User: What chemical problem does this site pose? The target is a cyclic nucleotide-binding domain-containing protein from Chloroflexota, and the binder is a 65-residue minibinder.

Target: MVEMMQQLEFTGGLPPHELDKLAAIASEVQFKSGEVIFREGDLGNRVYLIVEGQVALERHVPGRGRAVILTIGPGEICGWSALFSGQWKTSDARAVGPVRTIAIVAQNLLAACEADHDLGYLIMQRVATVIAGRLKSTRLQLLDIFASEPQLARKDA

Starting binder: QDEDEEGSLMTFFFKLLKRAIELAAEEFKELVRAILKAMGDEDDEEIEEEAEEAKDNFIIEVFGD

Modelled complex:
Amino acid sequence: MVEMMQQLEFTGGLPPHELDKLAAIASEVQFKSGEVIFREGDLGNRVYLIVEGQVALERHVPGRGRAVILTIGPGEICGWSALFSGQWKTSDARAVGPVRTIAIVAQNLLAACEADHDLGYLIMQRVATVIAGRLKSTRLQLLDIFASEPQLARKDA
Amino acid sequence: QDEDEEGSLMTFFFKLLKRAIELAAEEFKELVRAILKAMGDEDDEEIEEEAEEAKDNFIIEVFGD
């Protein structure tokens, strides 16, 4: 468990004693090709770090059927909503091929962080970094649109 | 029950982060609306539907969820 966590960007570089605490609440969970990991509207209770394989985040689009919005691969995390109070799953998650994950029950992660605020600080820092990066990536996509459409760059909302 | 949530460092952090994500999603929606309106290809109802869908997809991408 600890060796797998050391190879993942989210958990890599944590102090060894903090990795031991995460390993104590983590389980390796595998999904077969096509297996549903969670469904839109579920509260869900687990966060998944992808070790191997691909996970498709899907929505039902009226009149068009199911659409893949994003594919999540090794080193990435899915199921973040489990950590947010009152937040439910925003899409279905399905294994595209065989998937290996490290699964952590969100309540156990939150409890471990509350019992050890040094761990809590490191986890909060890592979560903030991941979310900030995803927000920046979306904004860069809009800036690319502005660069190819100069008239849009001159208009403010 | 309310007290269980208020004293938690992690709960406070995730509440703030959720709020930040929701505000960013609204900003993203407004930018998409402005782009579609400037392109001039669609009416206001179509623009609003597409902007709302873009916001929903933004939330999925940010949460990884």

Model: The site mixes hydrophobic helix surfaces with polar loops and charged side chains, so a binder must bury nonpolar surface while satisfying the polar groups it covers. All structures and outcomes here are predictions, with no affinity measurements behind them.

User: What about tryptophan in place of Phe63, alanine in place of Gly64 and proline in place of Asp65, at the binder's C-terminus?

Model: The starting binder has no reliable pose, so their contacts are unknown. Predicted affinity is essentially unchanged, and the placement remains uncertain. The start stays the parent.

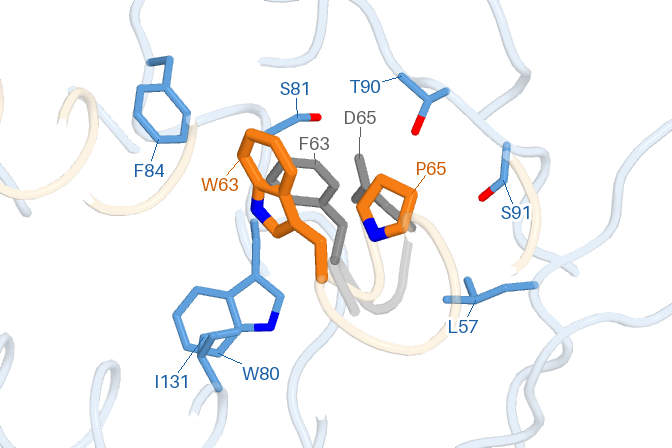
Proline in place of Asp65 and tryptophan in place of Phe63 near target Trp80, Phe84 and Thr90, with old side chains gray, new ones orange and target residues blue. Here and below, any dashes link polar atoms that lie close in one sampled model; a bond that most other predictions lack is treated as absent in the text.

User: And alanine in place of Gly64 alone?

Model: This glycine ends helix 2, with no assignable contacts. The design is predicted to bind far more tightly and becomes the parent. The Ala64 backbone hydrogen-bonds to target Thr90 and Arg134. Alanine probably steadies the last helical turn, a benefit that the accompanying substitutions apparently masked before.

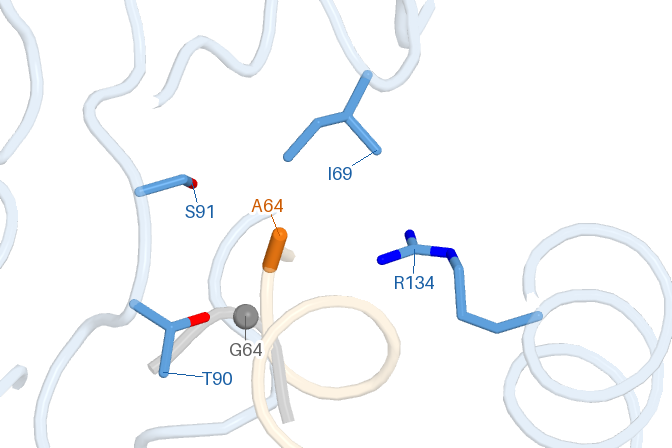
Alanine in place of Gly64 near target Thr90 and Arg134, with the old binder overlaid on the new pose.

User: Glutamate in place of Leu31, with tryptophan in place of Phe63?

Model: Leu31, in helix 1, rests against target Leu143. Phe63 contacts target Trp80, Phe84 and Gln87, and its backbone bonds to Thr90. Predicted affinity is higher, and both substitutions carry forward. Glu31 keeps its predecessor's contact and adds a salt bridge to target Arg139. Trp63 loses the backbone bond but extends its packing to target Ser81 and Thr90. Either charge pairing or the broader ring could be responsible.

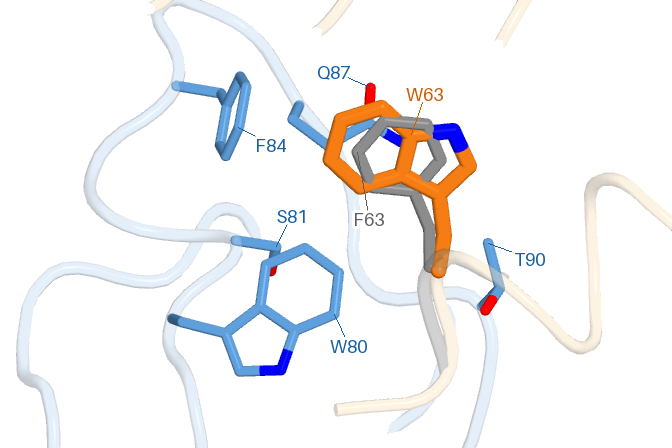
Tryptophan in place of Phe63, with target Trp80, Ser81, Phe84, Gln87 and Thr90.

User: Arginine in place of Asp41?

Model: This loop aspartate has no lasting target contact. Reversing its charge is computed to be neutral, so the parent stays. Arginine finds no steady partner either, which probably explains the indifference.

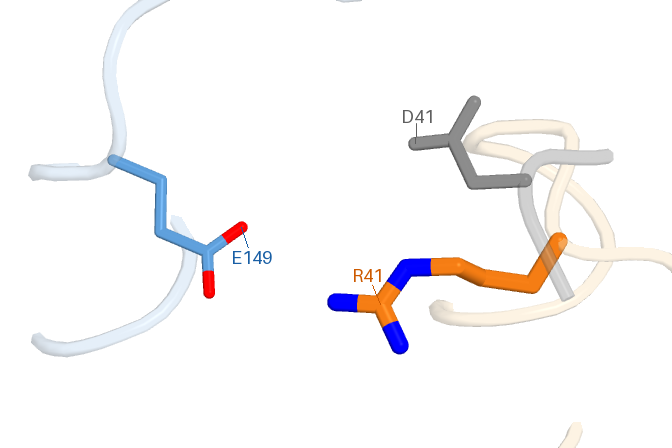
Arginine in place of Asp41, with target Glu149.

User: Arginine in place of Asp4?

Model: Asp4, in the N-terminal loop, makes no persistent contact. Predicted affinity holds level, and the substitution is dropped. Arg4 likewise lies clear of the target.

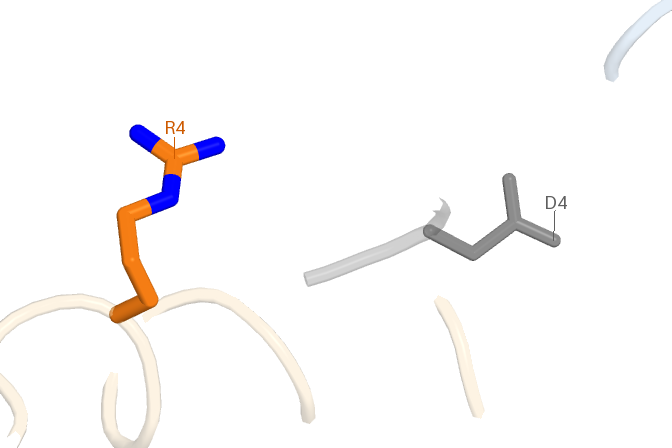
Arginine in place of Asp4, with the old binder overlaid on the new pose and no target residue nearby.

User: Glutamate in place of Asn57?

Model: Asn57, in helix 2, hydrogen-bonds to target Arg59. The design is predicted to bind about as tightly as the parent, which stays. Glu57 forms a salt bridge with that arginine and touches target Leu142. The cost of desolvating the charges may cancel their attraction.

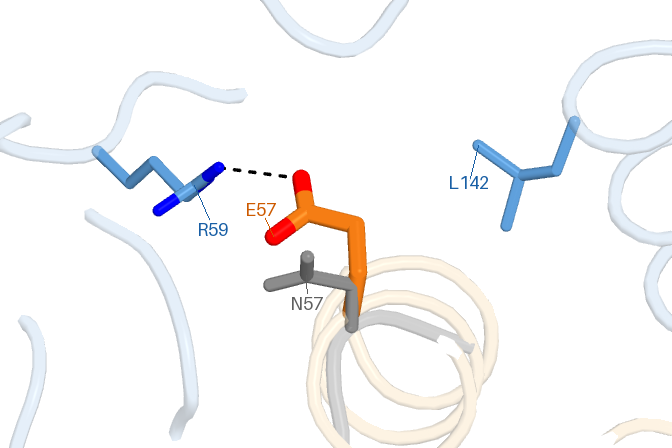
Glutamate in place of Asn57, with target Arg59 and Leu142.

User: Phenylalanine in place of Leu9, glutamate in place of Asn57 and leucine in place of Ile60?

Model: Leu9, in helix 1, lies against target His117 and Met124. Asn57 and Ile60 both meet target Arg59, and the Ile60 backbone bonds to Thr90. The set is computed to be neutral and is not kept. Phe9 exchanges target Met124 for Gly120, Glu57 pairs with Arg59, and Leu60 adds packing on Thr90. Binder Val62 loses target Arg134, so gains and losses may balance.

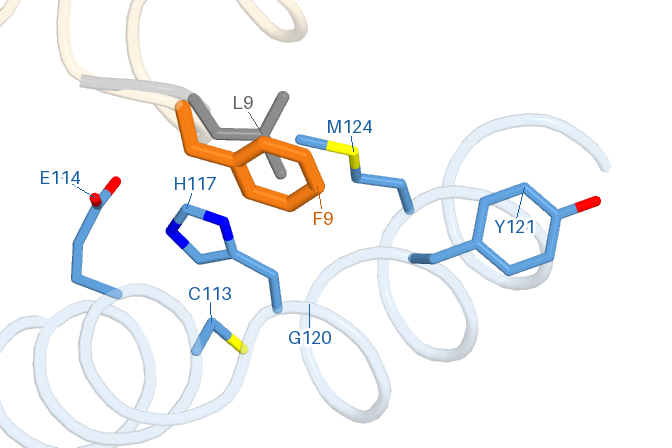
Phenylalanine in place of Leu9, with target His117, Gly120 and Met124.

User: Tryptophan in place of Glu31, tyrosine in place of Glu50 and glutamine in place of Asp65?

Model: Glu31 pairs with target Arg139, while Glu50 has no steady partner. Asp65 hydrogen-bonds to target Gly79, Trp80 and Ser81 and pairs with Lys89. Predicted affinity is much lower, so the parent remains. Trp31 touches target Leu142, Tyr50 stays free, and Gln65 bonds to target Gly79, Ser81, Lys89 and Thr90. Both salt bridges disappear, a plausible cause, though no substitution can be singled out.

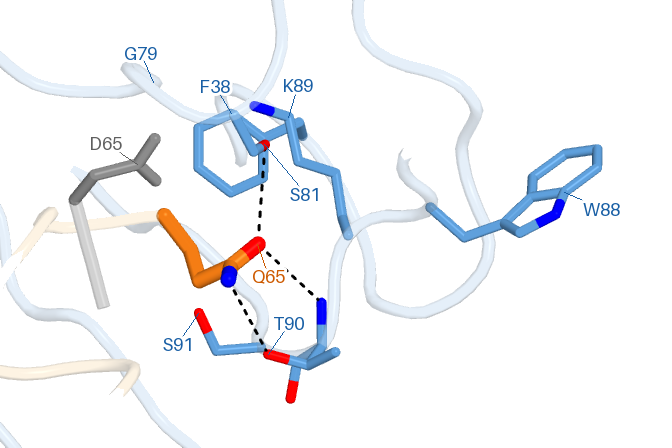
Glutamine in place of Asp65, with target Gly79, Ser81, Lys89 and Thr90.

User: Histidine in place of Phe13, glutamine in place of Glu53 and aspartate in place of Glu61?

Model: Phe13 touches target Met124, Glu53 is free, and Glu61 meets target Arg59, Ile69 and Arg134. Predicted affinity hardly moves, and nothing carries forward. His13 retains its packing and Gln53 remains free. Asp61 loses the backbone bond to target Arg134 but preserves the Arg59 salt bridge, suggesting that either acid serves.

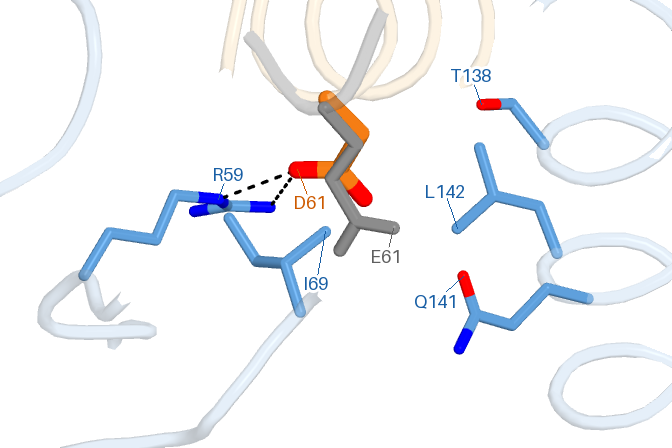
Aspartate in place of Glu61, with target Arg59 and Ile69.

User: Phenylalanine in place of Leu9, isoleucine in place of Leu17 and methionine in place of Ala54?

Model: Leu9 contacts target His117 and Met124, Leu17 contacts target Phe84 and Ala128, and Ala54 has no steady partner. The combination is computed to be neutral, leaving the parent unchanged. Phe9 again shifts toward target Gly120, Ile17 adds Ile131, and Met54 reaches Leu142 and Phe146. The contacts do not explain why this extra packing brings no benefit.

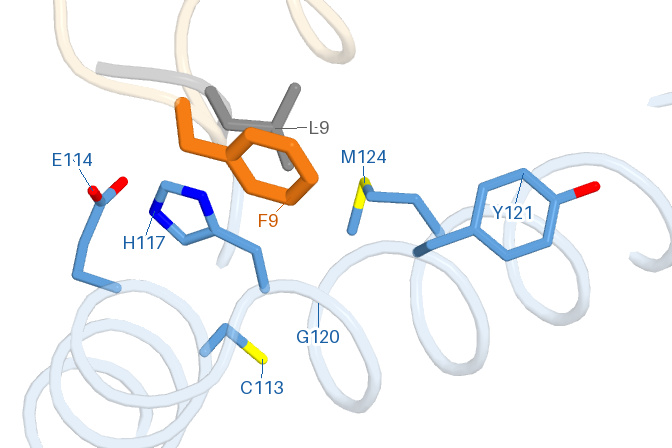
Phenylalanine in place of Leu9, with target Glu114, His117 and Gly120.

User: Leucine in place of Phe14, aspartate in place of Glu61 and glutamine in place of Asp65?

Model: Phe14 nestles against target Leu83, Phe84 and Leu110. Glu61 pairs with target Arg59, and Asp65 with Lys89. This design is predicted to bind more tightly and becomes the parent. Leu14 adds target Met124, and Asp61 keeps the salt bridge. Gln65 gives up its charge pair to settle against target Leu70, Ile72, Trp80 and Arg134, bonding to the Ile77 and Gly79 backbones. A neutral amide may suit this partly hydrophobic pocket, although the credit cannot be divided.

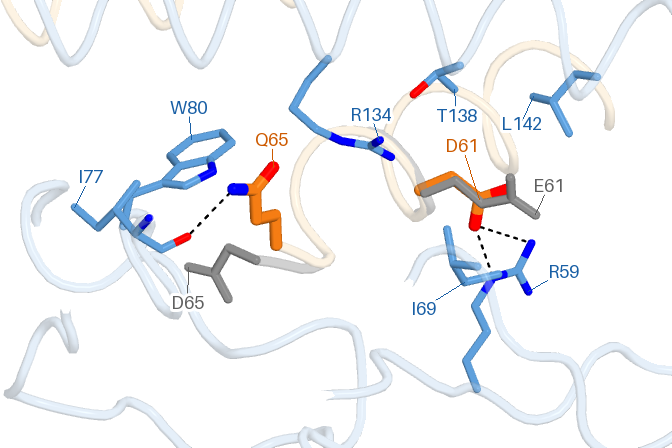
Glutamine in place of Asp65 and aspartate in place of Glu61, with target Arg59, Ile77, Trp80 and Arg134.

User: Glutamate in place of Phe58?

Model: This helix 2 ring covers target Leu135, Thr138, Arg139 and Leu142. The substitution is computed to be strongly unfavorable and is discarded. Glu58 pairs with target Arg139 but loses Leu142, while binder Glu31 loses its own bridge to that arginine. The design apparently sacrifices hydrophobic burial merely to relocate a salt bridge.

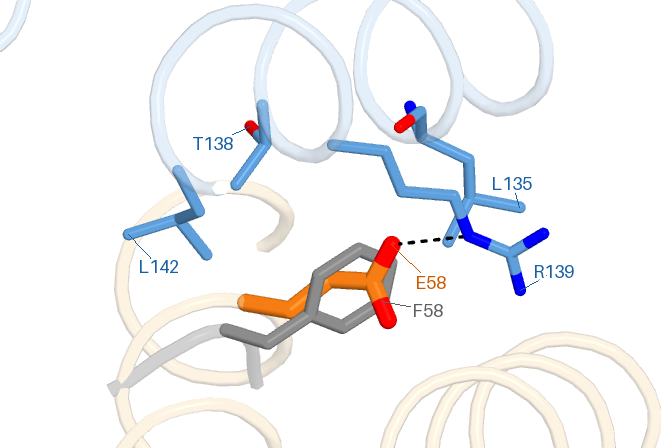
Glutamate in place of Phe58, with target Leu135, Thr138, Arg139 and Leu142.

User: Serine in place of Asp41, with glutamate in place of Gln65?

Model: Asp41 only grazes target Arg154, and Gln65 occupies the pocket by target Leu70 and Ile72. Predicted affinity is lower, so the parent stands. Ser41 has no steady contact. Glu65 turns toward target Ser81 and Lys89, much as aspartate does. Since position 41 tolerates arginine, vacating the pocket is the likelier cause.

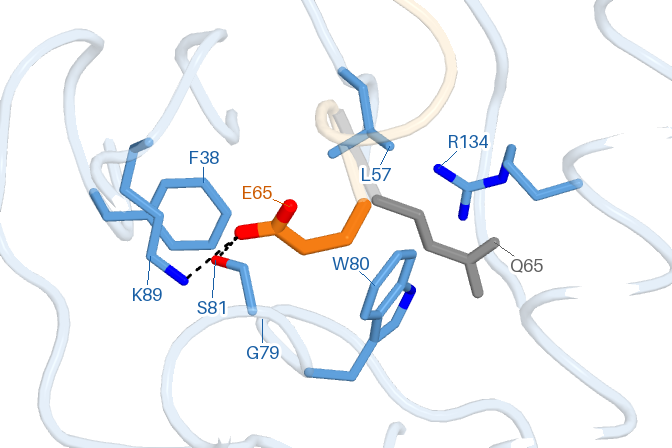
Glutamate in place of Gln65, with target Gly79, Trp80, Ser81 and Lys89.

User: Phenylalanine in place of Ile35, glutamine in place of Trp63 and leucine in place of Ala64?

Model: Ile35 touches target Phe146, Trp63 spans the patch around target Trp80 and Phe84, and Ala64 meets target Ile69, Thr90 and Ser91. The design is predicted to bind much more weakly and is set aside. Phe35 keeps its contact, but Gln63 only skims the patch, and Leu64 touches target Ser81 without alanine's backbone bonds. Lost aromatic packing and crowding may both contribute.

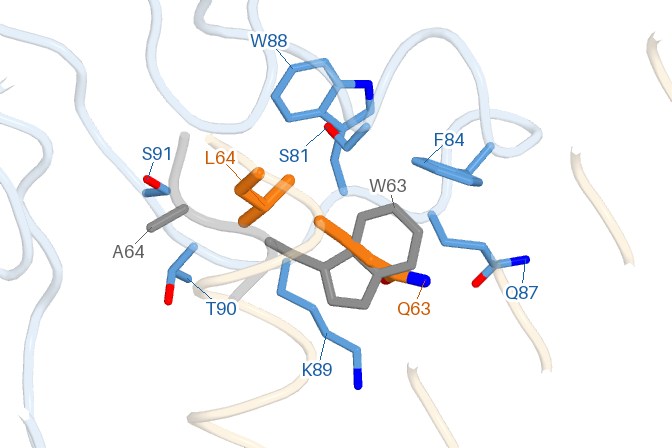
Leucine in place of Ala64 and glutamine in place of Trp63, with target Ser81, Phe84, Thr90 and Ser91.

User: Histidine in place of Gly7, with isoleucine in place of Leu36?

Model: Gly7 brushes target Glu114, and Leu36 leans on target Phe146. Predicted affinity is similar, and the parent stays. His7 makes no lasting contact, while Ile36 preserves the packing, so either aliphatic shape seems adequate.

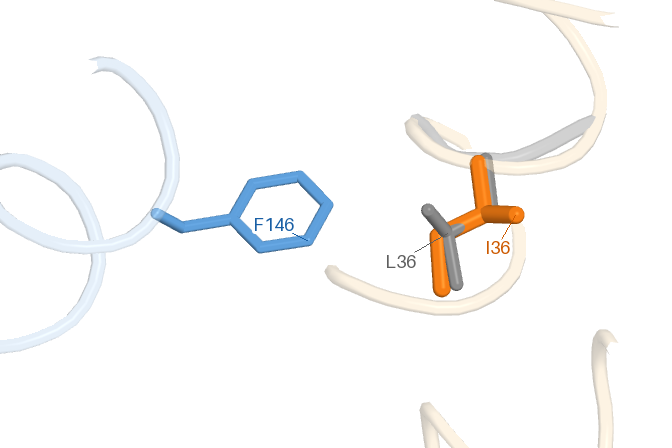
Isoleucine in place of Leu36, with target Phe146.

User: Arginine in place of Glu31, with leucine in place of Phe58?

Model: Glu31 pairs with target Arg139, which Phe58 also covers along with Leu135. The pair is computed to be very unfavorable and is not adopted. Arg31 loses the salt bridge and hardly reaches target Leu143, while Leu58 loses target Leu135. Charge repulsion and reduced burial are both plausible causes.

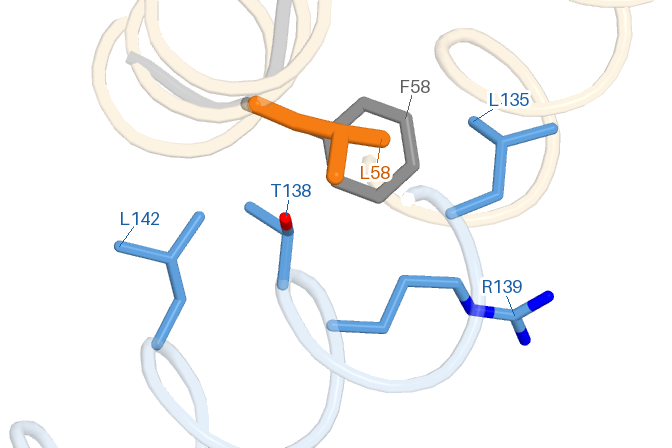
Leucine in place of Phe58, with target Leu135, Thr138, Arg139 and Leu142.

User: Serine in place of Asp61, with aspartate in place of Ala64?

Model: Asp61 pairs with target Arg59, and Ala64 sits against target Ile69. Predicted affinity is far lower, so the parent is retained. Ser61 loses the salt bridge and makes only glancing contacts. Asp64 hydrogen-bonds to target Gly79, Thr90 and Ser91, but these bonds may not repay the lost charge pair and the burial of a carboxylate.

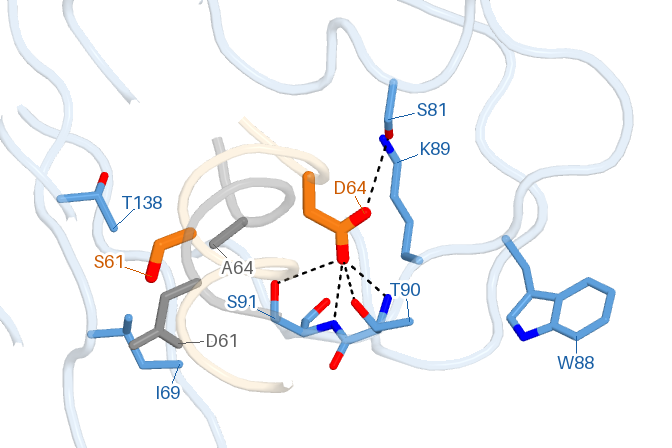
Aspartate in place of Ala64 and serine in place of Asp61, with target Ile69, Thr90 and Ser91.

User: Which design is best overall?

Model: The one carrying Leu14, Glu31, Asp61, Trp63, Ala64 and Gln65. Its interface is confidently modelled, and its predicted affinity is far higher than the start's.

Final binder: QDEDEEGSLMTFFLKLLKRAIELAAEEFKEEVRAILKAMGDEDDEEIEEEAEEAKDNFIIDVWAQ

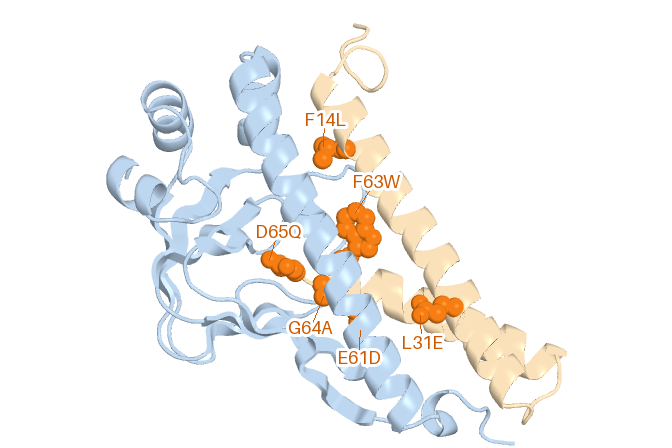
The final complex, with the target pale blue, the binder pale orange and side chains that differ from the start as orange spheres.

User: What does this target want from a binder?

Model: The predictions favor a hydrophobic face on helix 1, with binder Leu14, Leu17 and Ile21 against target Phe84, Met124 and Ile131, and Phe28 through Leu36 against target Leu143 and Phe146. On helix 2, the clearest preferences are small, helix-forming alanine at 64 and phenylalanine at 58, covering target Leu135 and Leu142.

Designs with several substitutions also point to a large aromatic at binder position 63, neutral glutamine at 65, and acids at 31 and 61 facing target Arg139 and Arg59. Charge reversal at binder positions 4 and 41 matters little. The predictions argue against glycine or glutamate at 64 and 58 respectively and, less conclusively, against bulk or charge at 64, a polar residue at 63, an acid at 65, and removing the acids at 31 and 61.